An arginine projects from a strand of the regulatory protein of Murinocardiopsis flavida, on a face that also carries an acidic loop and a stretch of alanine, valine, leucine and methionine side chains. The binder is an antibody Fv. All structures and effects on binding here come from computational prediction, not measurement.

Target: MRFPVDVSALTFRVAVPPREVLDFESGKPKTRADGTAQWRVGLMAMDGSEAELIRVNVPGPVTLAADESVSVVGMSCLHWSMGDRSGMSFSADRIAAAKPAASSGSASGGAK

Starting design: VH: QVQLQQPGAELVKPGASVKLSCKASGYTFTYYSMNWVKQRPGQGLEWIGNVYIEFRYINYNEKFKNKATLTVDTSSSTAYMQLSSLTSDDSAFYYCVRSYNSGFDYWGQGTLVTVSA VL: EIVMTQAAPSVPVTPGESVSISCRSSKSLLERSGIINLNWFLQRPGQSPQLLIYRISERASGVPDRFSGSGSETAFTLRTSRVEAEDVGVYYCMQSSFFPYTFGSGTKLELK

Predicted starting complex, target first:
């Protein structure tokens, strides 16, 4: 079952740059149900005191630098089961570099 | 309290190798990337590379990729850097540094490596 | 590789003065996200570097409010008001926007 993931309390930095996912049987690019290419990004999710690294599937192509701050839109988690094994697979509708606040980002650091 | 413990000094011979340690405490070791920085007297600071520890993902500065090897031991919360084929140009302070939000917020005290015949 | 230039190798100051230290990058530090990761450090004699400022203008924890940072894409300034004896040392800028991370050559703050 796929669950939506609330990311409102999290920040993200790229830990593993985006890579195209290949179908293991054919060796060809894996496509999503809508026909777009599947890519995967390693992200470091942080709440200000703890960090957790996840791999997130996303429509591609996507270009993100390592250690880059990113925004994540439409994150979901698929809980899967396979015999006596289970796990979680993360996906997002979009992962994009974080946009600067218009000039106000300087204001928080400039407080005297 | 976050601490990065490094041995104070290493004396080594040209052509040998040395393995520098960085013992982390006071935080969850695997949640932060660990960076390594070289400082030669009068020549400033150089970034050698980092490790995203949970993923065992390593980035090297191309200048150092044939000189330095970065590893981690998560059971002891210790990061390592091995320097190979040592020359006098390798004599320097070497720091381990934690990265948080792309800022280098905690530094070890540094290990002075001296390469001397 | 992005070269970070600190044009002044030293700056003499009188205690109580305000001082500014400049840093320039050979290439824009603006990340795809719209974030610029420009950092400032103070290395006091016999000590490891201490983070003062990250993301151009964000003051690190425990850093006195007399320190502030400003700048844009390629030109950055660290300012300290009312210089104190403990502010003596070498100031380095560093970019952590793009690999390899690179440091400026340093600016030594010395008392007259």
């Amino acid at each position: 079952m796929r669950f939506p993931v609330d990311v409102s309390a999290l920040t993200f930095r790229v830990a593993v740059p985006p890579r195209e996912v290949l179908d293991f049987e054919s060796g060809k690019p894996k496509t999503r149900a809508d026909g777009t290419a599947q890519w995967r990004v390693g992200l470091m999710a942080m709440d200000g005191s703890e960090a957790e690294l996840i791999r997130v599937n996303v429509p591609g192509p996507v270009t993100l630098a390592a250690d880059e701050s990113v925004s994540v839109v439409g994150m979901s988690c698929l809980h899967w089961s396979m015999g006596d094994r289970s796990g979680m697979s993360f996906s997002a509708d979009r992962i994009a570099a974080a946009k600067p606040a218009a000039s106000s980002g300087s204001a928080s650091g400039g407080a005297k | 309290q976050v601490q990065l413990q490094q041995p104070g000094a290493e004396l080594v011979k040209p052509g040998a190798s040395v393995k520098l340690s960085c013992k982390a405490s006071g935080y969850t070791f695997t949640y932060y990337s660990m960076n390594w920085v070289k400082q030669r007297p009068g020549q400033g600071l150089e970034w050698i590379g980092n490790v995203y520890i949970e993923f065992r993902y390593i980035n090297y500065n191309e200048k150092f990729k044939n000189k330095a090897t970065l590893t981690v031991d998560t059971s002891s919360s210790t990061a390592y850097m091995q320097l190979s084929s040592l020359t006098s140009d390798d004599s320097a302070f070497y720091y381990c540094v934690r990265s948080y939000n792309s800022g280098f917020d905690y530094w070890g005290q540094g290990t002075l490596v001296t390469v001397s015949a | 590789e992005i070269v970070m230039t600190q044009a002044a190798p030293s700056v003499p100051v009188t205690p109580g003065e305000s001082v500014s230290i400049s840093c320039r990058s050979s290439k824009s530090l603006l990340e795809r996200s719209g974030i610029i990761n420009l950092n400032w450090f103070l290395q006091r004699p016999g000590q490891s570097p201490q983070l003062l400022i990250y993301r151009i203008s964000e003051r690190a924890s425990g850093v006195p409010d007399r320190f502030s940072g400003s700048g844009s894409e390629t030109a950055f300034t660290l300012r300290t008001s009312r210089v104190e004896a403990e502010d003596v040392g070498v100031y380095y800028c560093m970019q952590s926007s793009f690999f390899p991370y690179t440091f400026g050559s340093g600016t030594k703050l010395e008392l007259k």

Residues are numbered sequentially along each chain, not by an antibody scheme.

The first step is light-chain I35M, in CDR-L1. The starting design has no reliable placement on the target, so the isoleucine's contacts are unknown. Of the two designs, neither is predicted to bind better. The methionine variant is just as hard to place, and the start remains the current lead.

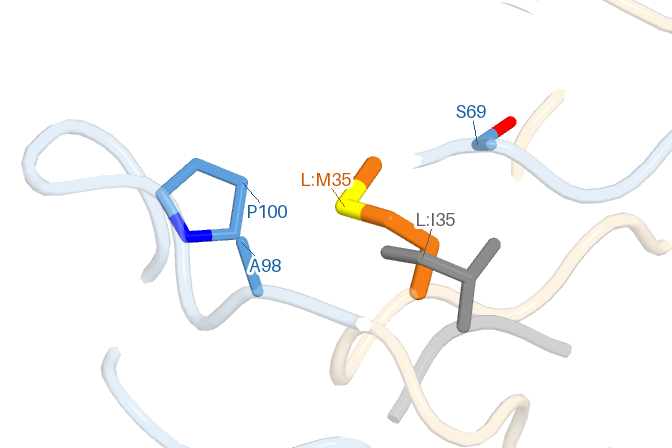
Light-chain I35M near target Ser69, Ala98 and Pro100, with the old side chain gray, the new one orange and target residues blue. Only one of the repeated predictions is pictured each time, with dashes for its possible hydrogen bonds; some don't hold up in repeat predictions, and the text doesn't count them.

Heavy-chain Y31V replaces a CDR-H1 tyrosine whose partners are also unknown. The variant is predicted to bind more weakly than the current lead and is dropped. Its placement is still uncertain, so contacts cannot explain the loss.

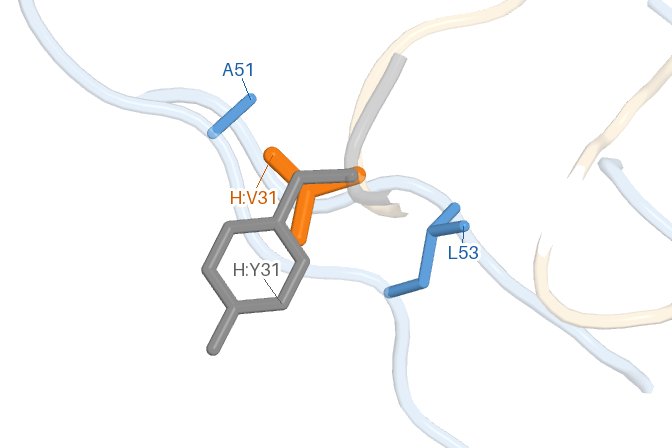
Heavy-chain Y31V near target Ala51 and Leu53, with the old binder laid onto the new pose.

Heavy-chain S102R replaces a CDR-H3 serine, again without assignable contacts. The computed effect is strongly affinity-enhancing, and the variant becomes the current lead. The Fv now docks in a defined way: Arg102 forms a salt bridge with target Asp67 and a hydrogen bond to its backbone. That pairing probably anchors the loop, although Arg102 also lies against target Arg13, a like charge.

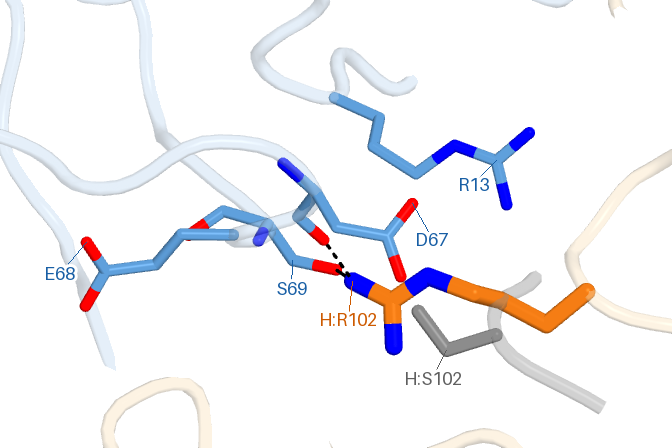
Heavy-chain S102R with target Arg13, Asp67, Glu68 and Ser69.

Heavy-chain Y57F removes the hydroxyl from a CDR-H2 tyrosine resting on target Val16 and Pro17. The mutation greatly reduces predicted affinity, and the docking becomes uncertain. Phenylalanine keeps the ring, so these packing contacts do not explain the loss. Tyr57 stays.

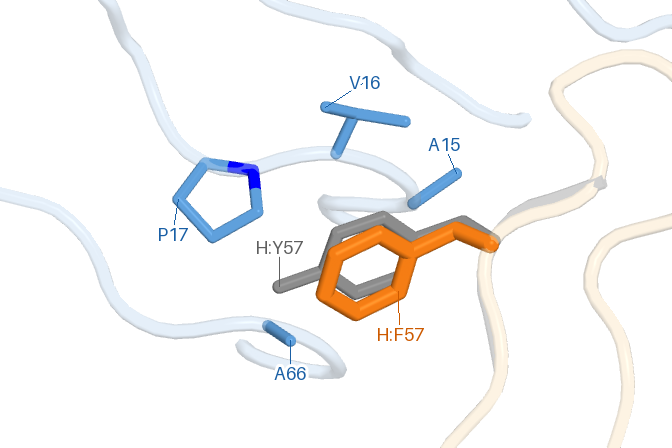
Heavy-chain Y57F laid onto the earlier pose, with target Val16 and Pro17.

Light-chain F99Y adds a hydroxyl to a CDR-L3 ring that contacts target Ala66 and Asp67. Of the two, the current lead is by far the better predicted binder. The variant has no dependable placement, perhaps because the hydroxyl finds neither room nor a partner against the target loop.

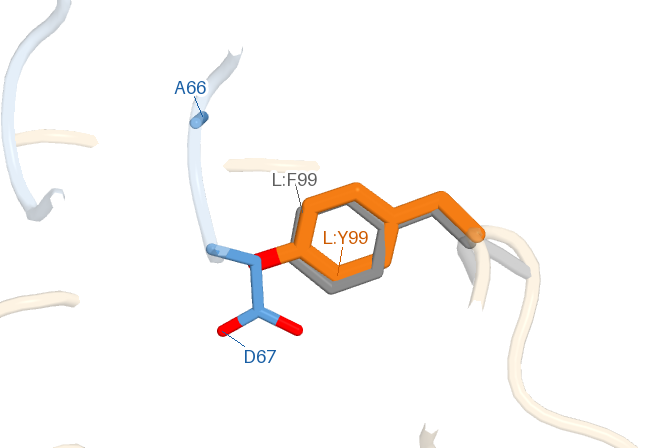
Light-chain F99Y laid onto the earlier pose, with target Ala66 and Asp67.

Heavy-chain Y100L changes a CDR-H3 tyrosine that lies against target Met46 and Gly48 through Ala51, and hydrogen-bonds to the backbone from Asp47 through Glu50. The variant is modelled as binding far more weakly and is set aside. It no longer settles on the target, possibly because a purely hydrocarbon side chain suits this polar turn poorly.

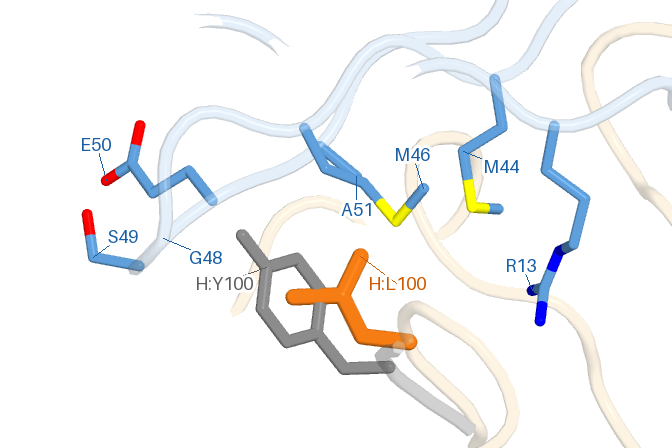
Heavy-chain Y100L laid onto the earlier pose, with target Met46 and Gly48 through Ala51.

Heavy-chain Y52H alters a CDR-H2 tyrosine that touches target Ala15, Met44 and Leu53 and hydrogen-bonds to Asp67. The prediction is strongly affinity-reducing, so Tyr52 is kept. The variant cannot be placed reliably. Histidine is shorter and more polar, and probably cannot both cover the hydrophobic patch and reach the aspartate.

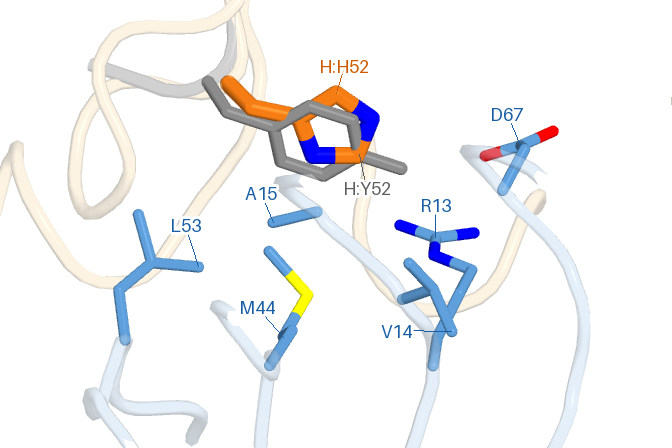
Heavy-chain Y52H laid onto the earlier pose, with target Ala15, Met44, Leu53 and Asp67.

Light-chain Y101W replaces a CDR-L3 tyrosine that rests against target Asp67 and also hydrogen-bonds to it. The mutation sharply lowers predicted affinity and is not kept. The defined docking disappears; the bulkier indole likely cannot put its donor where the hydroxyl sits.

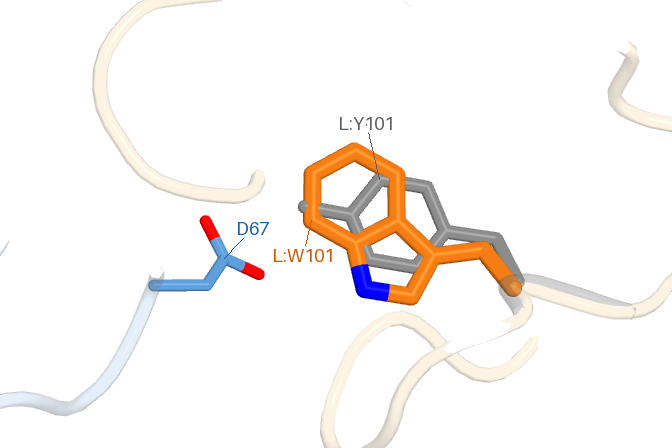
Light-chain Y101W laid onto the earlier pose, with target Asp67.

Heavy-chain Y100F keeps the ring that lies along target Met46 to Ala51 but removes the hydroxyl from a residue that hydrogen-bonds to that turn. The current lead is much the better predicted binder of the two. As with leucine, the placement becomes uncertain, which suggests that nonpolar bulk alone is insufficient here, even when aromatic.

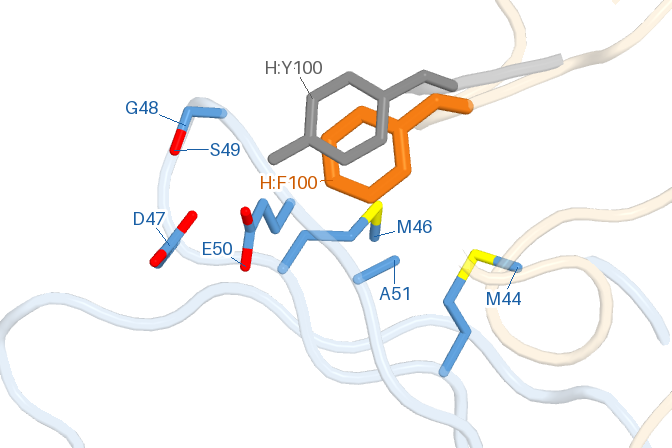
Heavy-chain Y100F laid onto the earlier pose, with target Met46 through Ala51.

Heavy-chain R102H exchanges the arginine that pairs with target Asp67 and crowds target Arg13. This variant is predicted to bind more strongly and becomes the current lead. His102 still touches both residues, giving up the salt bridge and backbone bond to Asp67 but hydrogen-bonding to Arg13. Light-chain Tyr101 also gains a hydrogen bond to Arg13, and heavy-chain Asn101 meets target Met46. Histidine is mostly neutral, so relief of charge repulsion plausibly outweighs the lost ion pair.

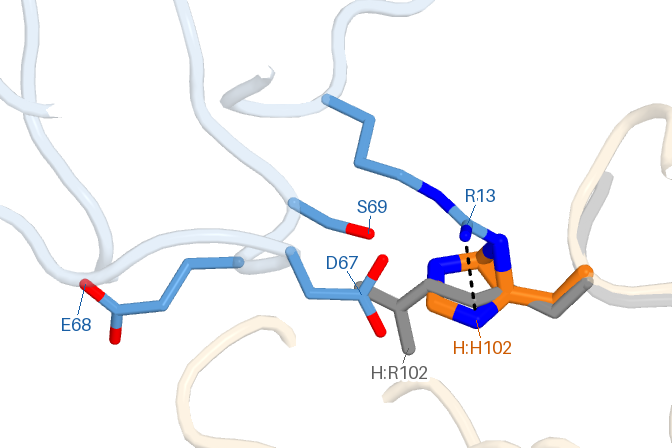
Heavy-chain R102H with target Arg13, Asp67, Glu68 and Ser69.

Heavy-chain F55L changes a CDR-H2 ring that spans target Ala15, Val16, Gly42, Leu53, Ile54 and Arg55. The computed effect is strongly affinity-reducing, and Phe55 stays. The variant has no clear docking, probably because a smaller, branched side chain cannot cover neighbouring strands as a flat ring does.

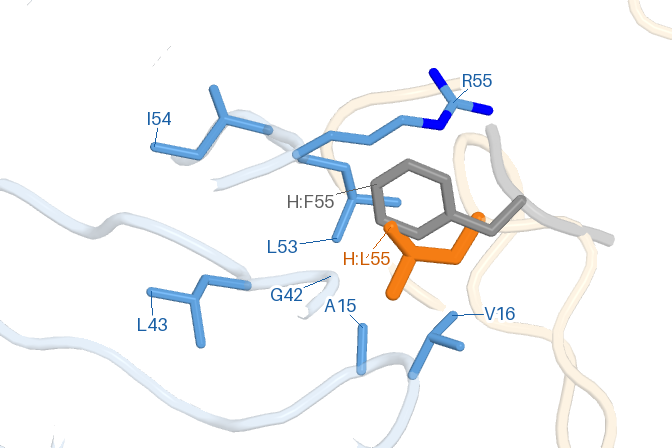
Heavy-chain F55L laid onto the earlier pose, with target Ala15, Val16, Gly42 and Leu53 through Arg55.

Heavy-chain Y100T puts a small polar residue in place of the tyrosine that packs and hydrogen-bonds along the target's Met46 to Ala51 turn. The mutation enhances predicted affinity and is carried into the current lead. Thr100 touches only target Met46 and Ala51, without the tyrosine's backbone bonds, and contacts shift elsewhere. On the heavy chain, Tyr31 gains a backbone-to-backbone hydrogen bond with target Leu53, Glu54 a salt bridge with target Arg55, and Asn101 a hydrogen bond to the backbone of target Thr11. Heavy-chain Tyr52 leaves target Met44, and heavy-chain His102 leaves target Arg13.

The smaller residue may let the Fv reseat more favorably. Threonine and tyrosine share a hydroxyl that leucine and phenylalanine lack, so polarity may matter too. However, Thr100 shows no hydrogen bond to the target, and the nonpolar variants both carry Arg102, which clouds the comparison.

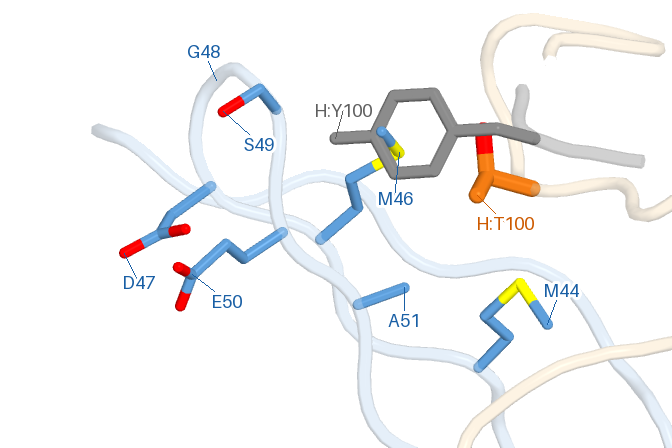
Heavy-chain Y100T with target Met44 and Met46 through Ala51.

Light-chain I35N replaces an isoleucine that now just grazes target Ser69. Neither the variant nor the current lead is the better predicted binder, so Ile35 stays. Asn35 does hydrogen-bond to Ser69, but a bond at the rim may merely replace one to water.

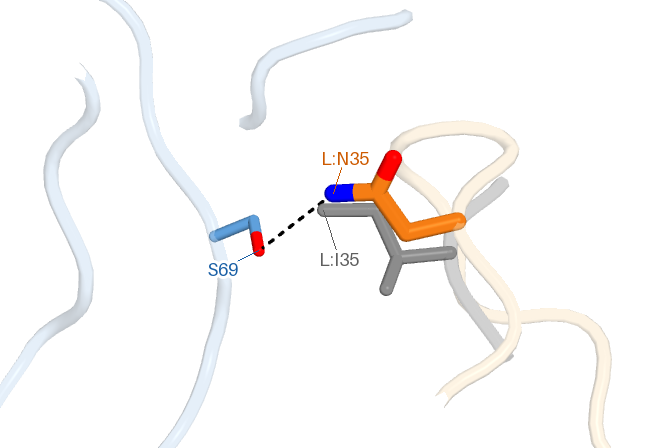
Light-chain I35N with target Ser69.

Heavy-chain F55L is next made alongside Thr100, where the ring still covers target Ala15, Val16, Gly42 and Leu53 through Arg55. The variant is predicted to bind far more weakly than the current lead and is dropped. Docking again becomes uncertain, suggesting that the newly gained polar contacts cannot substitute for this aromatic packing.

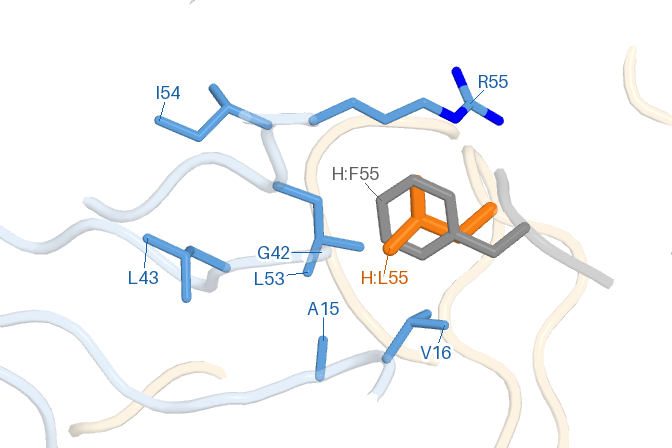
Heavy-chain F55L with target Ala15, Val16, Gly42 and Leu53 through Arg55.

Light-chain R32K swaps a CDR-L1 arginine that forms a salt bridge with target Glu68 and touches target Ala97. The computed effect is roughly affinity-neutral, and the current lead is unchanged. Lysine keeps both interactions, so positive charge on a long side chain appears sufficient.

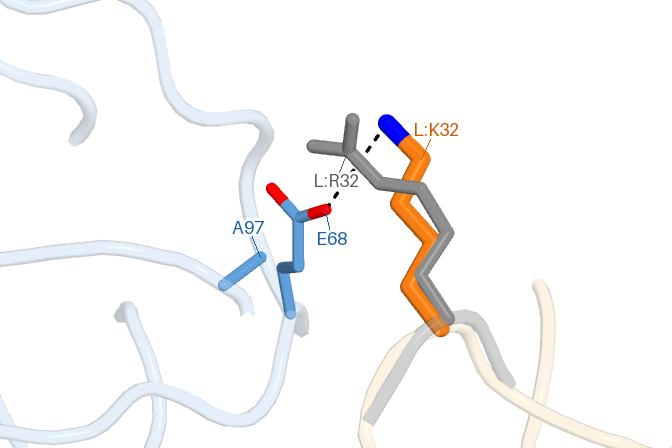
Light-chain R32K with target Glu68 and Ala97, with the old binder laid onto the new pose.

The best design overall carries heavy-chain Y100T+S102H, with the histidine reached by way of arginine. It is predicted to bind far better than the start, through a confidently modelled interface.

Final design: VH: QVQLQQPGAELVKPGASVKLSCKASGYTFTYYSMNWVKQRPGQGLEWIGNVYIEFRYINYNEKFKNKATLTVDTSSSTAYMQLSSLTSDDSAFYYCVRSTNHGFDYWGQGTLVTVSA VL: EIVMTQAAPSVPVTPGESVSISCRSSKSLLERSGIINLNWFLQRPGQSPQLLIYRISERASGVPDRFSGSGSETAFTLRTSRVEAEDVGVYYCMQSSFFPYTFGSGTKLELK

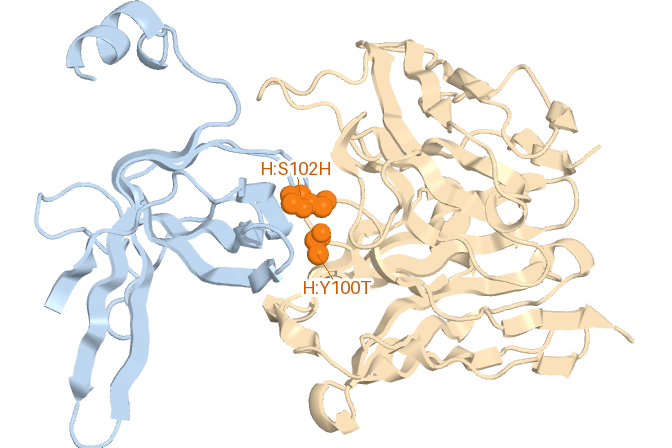
The final complex, with the target pale blue, the binder pale orange and the side chains that differ from the start as orange spheres.

The predictions favor a binder that covers the target's hydrophobic strands with aromatic rings and offers hydroxyls to target Asp67. On the heavy chain, that means Phe55 over the patch around target Ala15 and Leu53, Tyr57 on target Val16 and Pro17, and Tyr52 linking the patch to Asp67. Light-chain Phe99 and Tyr101 complete the contact with that aspartate. Even conservative replacements at these positions bring large predicted losses, including adding a hydroxyl to Phe99 or removing one from Tyr57.

In CDR-H3, the predictions favor small, polar threonine at heavy-chain position 100 and mostly neutral histidine at 102. In the final model, that histidine lies against target Met46 and Gly48 and hydrogen-bonds to the Gly48 backbone. Leucine and phenylalanine at 100 are disfavored, at least alongside Arg102, and a positive charge beside target Arg13 appears workable but second best. The light-chain rim looks more forgiving: position 32 accepts arginine or lysine opposite target Glu68, and position 35 shows no clear preference among the residues tried.